# Nanobody variants against a Hymenobacter sensor histidine kinase

Target, a Hymenobacter sensor histidine kinase (possibly one domain): MRQLNDVVWSLDAHNDTLPQLLDRLRDYAYEVLAPSGLHIKFEVPETLPTTHLSLALRRNLYLIYKETLHNVLKHAAGASWLRVRLSLESSPSRLLLEINNEVVPVLAAHPTAVPYQRRSGHGLRNITQRAVAVGGTAECGPQADGSFRVRVQFPL

Starting nanobody, numbered sequentially along the chain: QVQLVESGGGLVQAGGSLRLSCAASGSGVTVESMGWYRQAPGKQREVVATSDIGGRTYYADSVKGRFTISRDNDKNTVDLQMNNLKPEDTADYYCRAVVESTSGPLPAYWGQGTQVTVSS

In silico complex, binder last:
């Protein structure tokens, strides 16, 4: 049922604005991550334009988002927070999506945990390929503060 | 620095009720989320219920309908009303707070825990 609902949502032309995409991203994150106890913070502009997004953009952005959150669930044992940041650039017009999660050091994490950075090659490759498919870019990796960041940029 | 002070644990018969309370104190931070975790002997720590600053709540399936989390954002307190308690609810209960400083998010803070024992 959930997979069917995702496909129906992505193909529905009535769900093609930026605010509608954001609402779906919020709903998905809370549904999937709440059982982990992870605190989710969304940082978005107070005012979002009702920009209409192409089907290709909506689909690829949503799939990138799902892959990223799935990777957090698999690999960020002990993490307490995840931040989703949506921002818009002008000249040229671009949509930026950043997903940033706490990474707990292995010695402080569950004894059986596998470090996040060493587990995923296919997932990160998929993220990059999907961004490129709509003319965008992706950067993924550890940050100076010890967190992990997926940063994706989409031309509008 | 954030400190968490827990209270309300104890011994209760099955079917009974308890109310846990936790207060978070600290300057220069926003308490984004507060919640309760529990750990029974020999088991991993698990989430019981959470409440964020925006009013969203989560409950583990095992406690839905029996436990109610409530939060006072002004006092940075979170309470867990536990009704219809069962022996399997016996555990150490820990308050957790996720906070943000002006420099960004911080690792979660944990209370020292309070024991809940439910006798059959």
């Amino acid at each position: 049922m959930r997979q069917l609902n995702d496909v129906v949502w992505s193909l529905d032309a009535h769900n093609d604005t930026l605010p509608q995409l954001l609402d779906r991203l919020r709903d998905y994150a809370y549904e999937v991550l709440a059982p982990s106890g992870l605190h989710i913070k969304f940082e978005v502009p107070e005012t979002l334009p009702t920009t209409h997004l192409s089907l290709a953009l909506r689909r690829n952005l949503y799939l990138i988002y799902k892959e990223t959150l799935h990777n957090v669930l698999k690999h960020a044992a002990g993490a307490s927070w995840l931040r989703v940041r949506l921002s818009l650039e002008s000249s040229p017009s671009r949509l930026l999506l950043e997903i940033n999660n706490e990474v707990v050091p292995v010695l402080a994490a569950h004894p059986t945990a596998v470090p996040y950075q060493r587990r995923s090659g296919h997932g990160l490759r998929n993220i990059t390929q999907r961004a490129v498919a709509v003319g965008g870019t992706a950067e993924c990796g550890p940050q100076a503060d010890g967190s992990f960041r997926v940063r994706v940029q989409f031309p509008l | 620095q954030v400190q968490l002070v827990e209270s309300g644990g104890g011994l209760v018969q099955a079917g009974g009720s308890l109310r846990l309370s936790c207060a978070a104190s600290g300057s220069g931070v926003t308490v984004e989320s507060m919640g309760w975790y529990r750990q029974a002997p020999g088991k991993q720590r698990e989430v019981v219920a959470t409440s964020d600053i925006g009013g969203r709540t989560y409950y583990a399936d095992s406690v839905k309908g029996r436990f109610t989390i409530s939060r006072d954002n002004d006092k940075n307190t979170v309470d867990l009303q536990m009704n219809n308690l069962k022996p399997e609810d016996t555990a150490d209960y820990y308050c957790r707070a996720v906070v943000e400083s002006t420099s960004g998010p911080l690792p979660a803070y944990w209370g020292q825990g309070t024991q809940v024992t439910v006798s059959s």

All structures and binding effects here are computational predictions, not measurements.

## Variant 1

Binder Y58 in CDR2 packs against target A34 and P35, and binder P105 in CDR3 against target W81 and R83. What follows from Y to I at position 58 and P to V at 105?

Result: A large predicted loss, with no reliable pose, leaves the start as the running best. Isoleucine may cover the helical patch less well than a ring, though either substitution could be responsible.

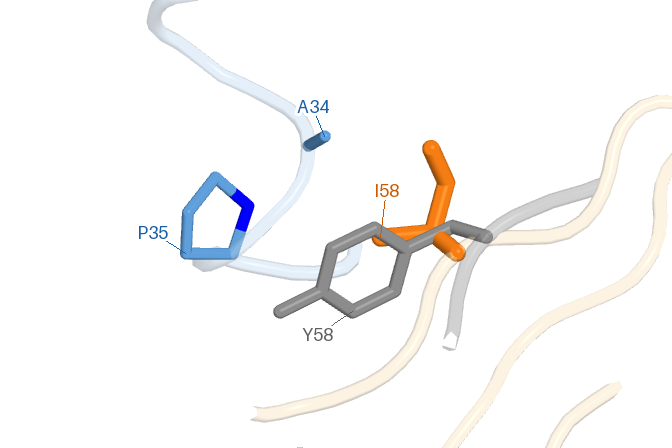
Y to I at position 58 near target A34 and P35, with the old side chain gray, the new orange and target residues blue. In every panel, a dashed line is a polar contact in that particular model; the text goes by what most predictions agree on, which may be fewer bonds.

## Variant 2

Binder R56 in CDR2 rests on target Y30, and P105 on target W81 and R83. How does R to Y at position 56 fare with P to R at 105?

Result: The pair is computed to be unfavorable and is dropped. Y56 still meets target Y30, while R105 only grazes target R83 and D145. Binder G104 gains a backbone hydrogen bond to target R83, and binder L106 packs against target K41 and W81. These contacts do not readily explain the loss.

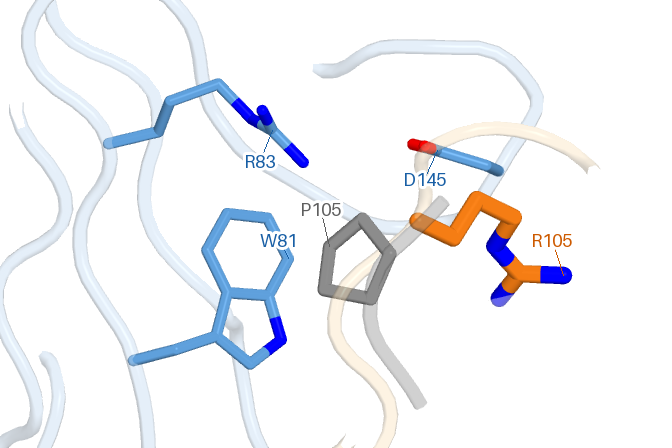
P to R at position 105, with target W81, R83 and D145.

## Variant 3

Binder S33 in CDR1 contacts target H39, and A108 in CDR3 brushes target S80. What about S to R at position 33 and A to V at 108?

Result: This is computed to be strongly unfavorable, and the placement becomes uncertain. Arginine may be too bulky beside the histidine.

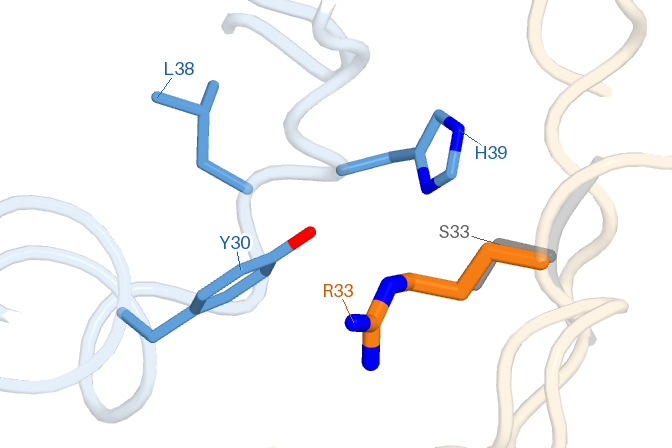
S to R at position 33, overlaid on the earlier pose, with target Y30, L38 and H39.

## Variant 4

Binder R56 lies against target Y30, while L106 in CDR3 grazes target S80 and W81. What do R to A at position 56 and L to G at 106 do?

Result: They bring a large predicted loss and no dependable pose. Both remove packing surface, and glycine may also loosen the loop.

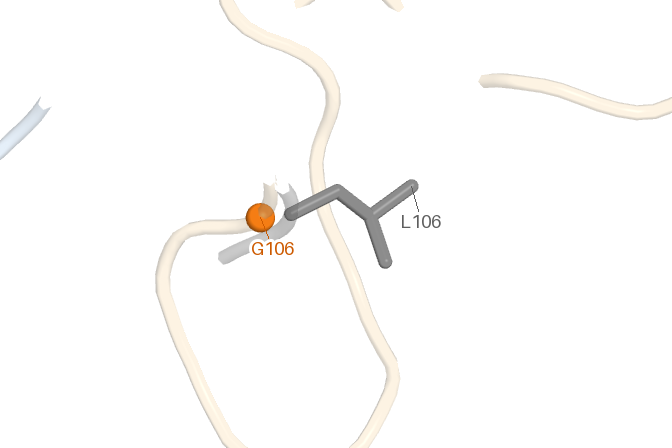
L to G at position 106, with no target residue close enough to draw.

## Variant 5

In CDR1, binder E32 forms a salt bridge with target K41 and, like S33, touches target H39. R96 in CDR3 hydrogen-bonds to the target's G37 backbone. What follows from E to S at position 32, S to D at 33 and R to Y at 96?

Result: The predicted loss is large, with no settled pose. Giving up a charge pair and arginine's hydrogen-bond donors is a plausible cause.

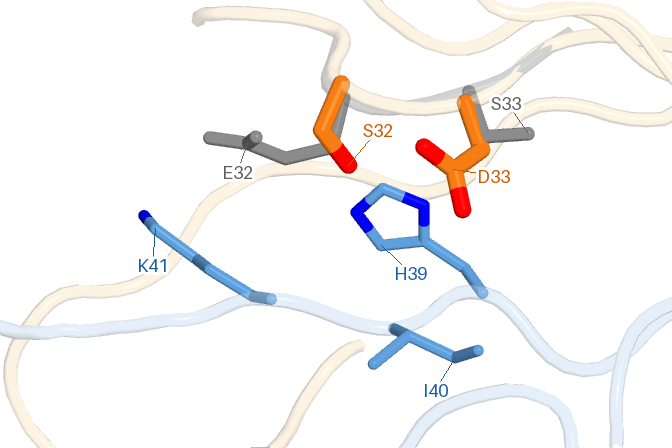
E to S at position 32 and S to D at 33, overlaid on the earlier pose, with target H39, I40 and K41.

## Variant 6

Binder R56 contacts target Y30, and Y58 covers target A34 and P35. How does R to Y at position 56 fare with Y to F at 58?

Result: A predicted gain makes this the running best, carrying both substitutions forward. Y56 reaches target A34 as well as Y30, and F58 keeps both contacts. Two rings probably suit this largely nonpolar helical surface. Y56 also appears in unfavorable variant 2, so its partners seem to matter.

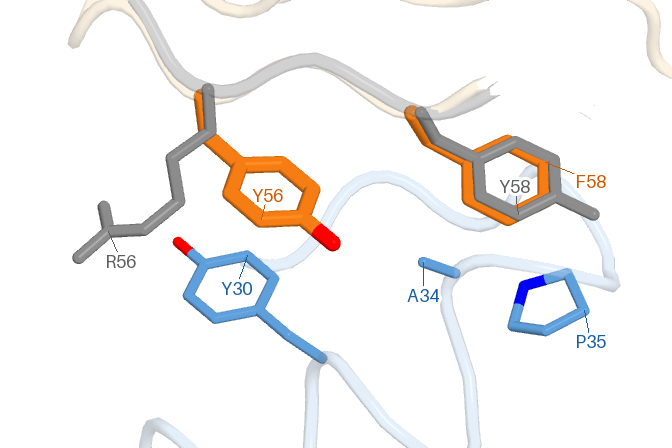
Y to F at position 58 and R to Y at 56, with target Y30, A34 and P35.

## Variant 7

Binder Y56 spans target Y30 and A34. In CDR3, V98 touches target H39, and P105 target W81 and R83. What about Y to V at position 56, V to S at 98 and P to F at 105?

Result: The combination is computed to be strongly unfavorable and lacks a credible pose. Smaller residues at 56 and 98 may weaken two packing sites at once.

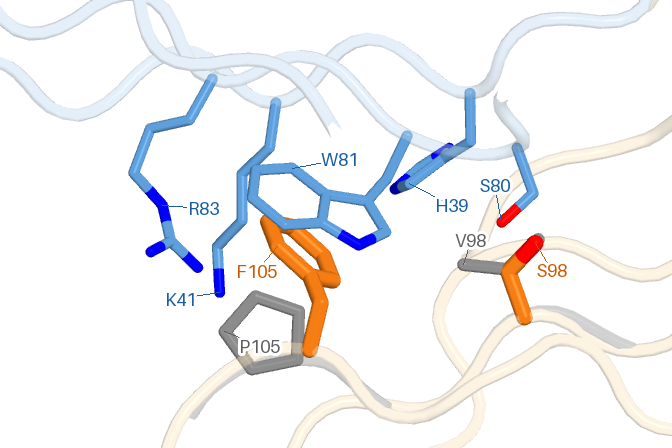
P to F at position 105 and V to S at 98, overlaid on the earlier pose, with target H39, W81 and R83.

## Variant 8

Binder E32 touches target H39 and pairs with target K41, while F58 covers target A34 and P35. What do E to H at position 32 and F to D at 58 do?

Result: A large predicted loss follows, and the pose is unresolved. Histidine cannot supply glutamate's negative charge, and aspartate probably suits a nonpolar patch poorly.

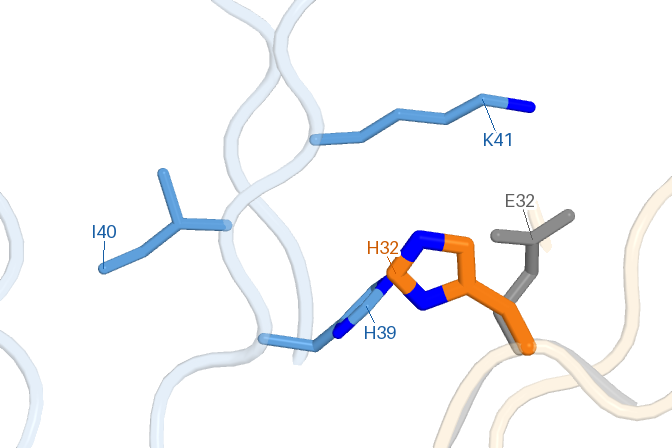
E to H at position 32, overlaid on the earlier pose, with target H39, I40 and K41.

## Variant 9

In CDR2, binder D52 contacts target H39, and Y56 target Y30 and A34. What follows from D to N at position 52 and Y to W at 56?

Result: No trustworthy pose emerges, and the predicted loss is large. Tryptophan may be too broad, or the histidine may prefer an acidic neighbor.

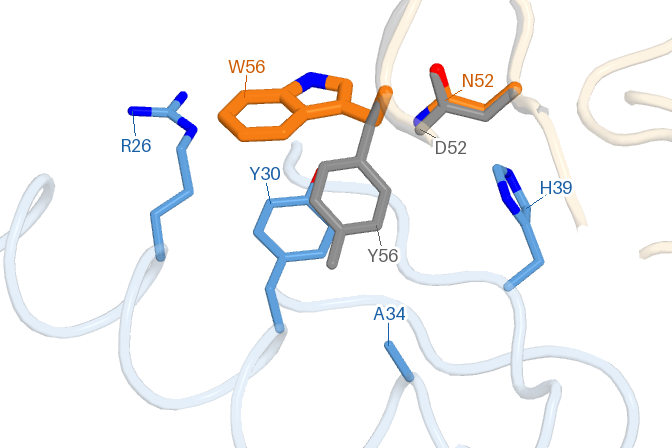
Y to W at position 56 and D to N at 52, overlaid on the earlier pose, with target Y30, A34 and H39.

## Variant 10

Binder S33 and D52 touch target H39. E100 in CDR3 forms salt bridges with target K41 and R83, close to the like-charged target E43. What about S to N at position 33, D to N at 52 and E to S at 100?

Result: These are computed to be strongly unfavorable, leaving the placement uncertain. Removing E100's two salt bridges may outweigh any relief from repulsion, although D52's replacement is also shared with variant 9.

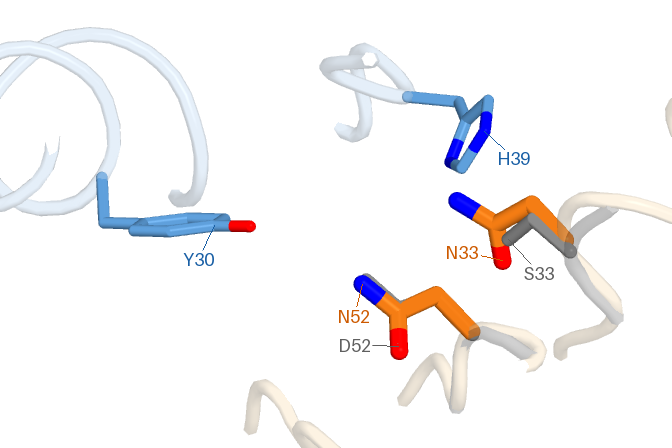
D to N at position 52 and S to N at 33, overlaid on the earlier pose, with target Y30 and H39.

## Variant 11

Binder R96 bonds to the target's G37 backbone, V98 contacts target H39, and L106 skims target W81. How do R to E at position 96, V to I at 98 and L to K at 106 fare?

Result: They give a large predicted loss without a reliable pose. Glutamate cannot donate arginine's hydrogen bond, and target K41 and R83 may repel lysine.

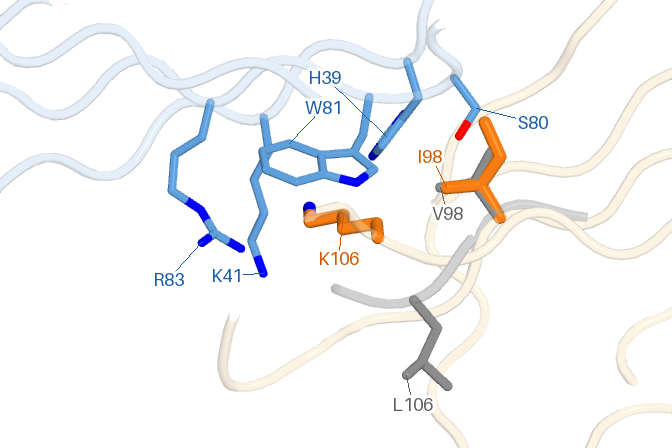
L to K at position 106 and V to I at 98, overlaid on the earlier pose, with target H39, K41, W81 and R83.

## Variant 12

Binder V98 rests on target H39, and L106 lightly contacts target W81. What do V to N at position 98 and L to M at 106 do?

Result: Again the predicted loss is large and the pose unsettled. Methionine is a mild change, so the polar asparagine is the likelier, though unproven, cause.

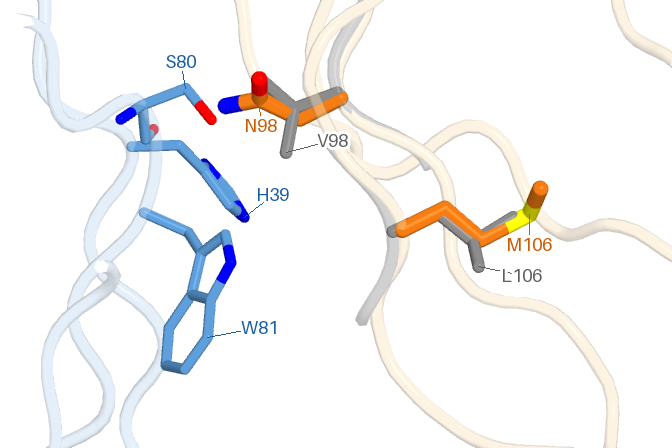
V to N at position 98 and L to M at 106, overlaid on the earlier pose, with target H39, S80 and W81.

## Variant 13

Binder V98 meets target H39, E100 pairs with target K41 and R83, and P107 in CDR3 brushes target E102. What follows from V to Q at position 98, E to M at 100 and P to E at 107?

Result: The set is computed to be strongly unfavorable, with no dependable placement. It removes two salt bridges and may create repulsion with target E102.

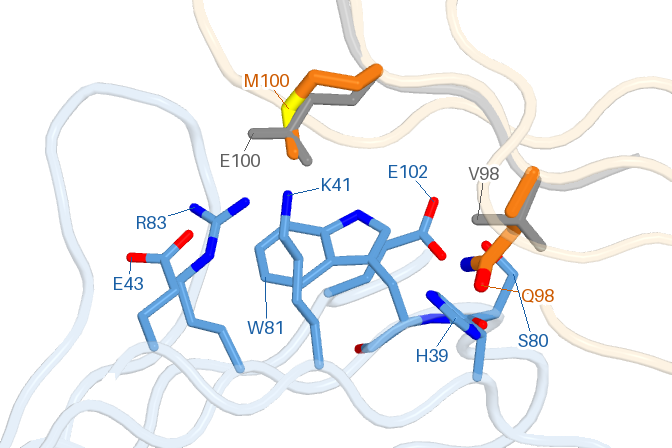
V to Q at position 98 and E to M at 100, overlaid on the earlier pose, with target H39, K41 and R83.

## Variant 14

Binder G54 in CDR2 makes no lasting contact, P105 rests on target W81 and R83, and P107 brushes target E102. What about G to V at position 54, P to R at 105 and P to A at 107?

Result: This is computed to be favorable, and all three substitutions enter the running best. V54 and R105 hold no consistent contact, and A107 grazes target W81. However, binder V98 now reaches target S80, and the backbones of binder G104 and L106 hydrogen-bond to target R83 and W81, respectively. Removing two prolines may let CDR3 settle against the strand. R105 also occurs in unfavorable variant 2, and no single substitution can be credited.

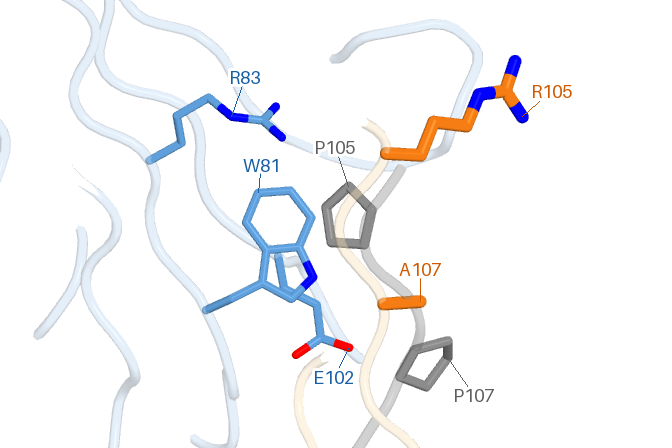
P to R at position 105 and P to A at 107, with target W81, R83 and E102.

## Variant 15

Binder T50 in CDR2 skims target G37, and A108 skims target S80 and E102. How do T to N at position 50 and A to R at 108 fare?

Result: A large predicted loss leaves the running best unchanged. The nanobody adopts another pose, with N50 against target P35 and R108 forming a salt bridge with target E31. These contacts apparently cannot replace the previous arrangement.

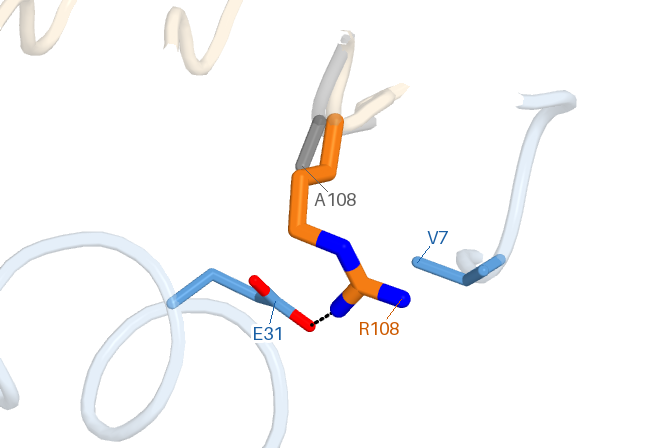
A to R at position 108, with the old binder overlaid on the new pose, near target V7 and E31.

## The overall best

Variant 14 is best overall, a large predicted gain over the start with a confidently modelled interface. It carries V54, Y56, F58, R105 and A107.

Final sequence: QVQLVESGGGLVQAGGSLRLSCAASGSGVTVESMGWYRQAPGKQREVVATSDIVGYTFYADSVKGRFTISRDNDKNTVDLQMNNLKPEDTADYYCRAVVESTSGRLAAYWGQGTQVTVSS

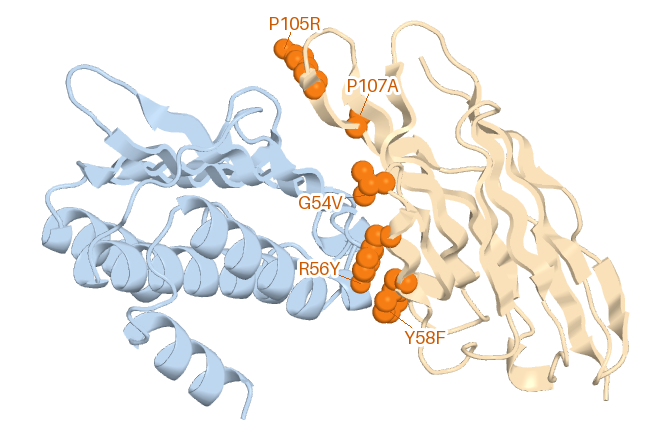
The final complex, with the target pale blue, the binder pale orange and side chains differing from the start as orange spheres.

## What this target wants

The predictions favor aromatic binder residues, Y56 and F58, over target Y30, A34 and P35. They favor acidic E32 and E100 facing target K41, with E100 also pairing with target R83. Binder S33, D52 and V98 surround target H39. Binder R96 and framework Y37 hydrogen-bond to the backbone of target G37, against which binder V47 packs. In CDR3, the favored shape allows backbone hydrogen bonds from G104 and L106, with the leucine against target K41, W81 and R83.

The predictions argue against removing those acids or R96, crowding target H39, replacing binder V98 or L106, losing the ring at 58, or putting small residues or tryptophan at 56. Every variant combines substitutions, so these individual preferences remain inferences.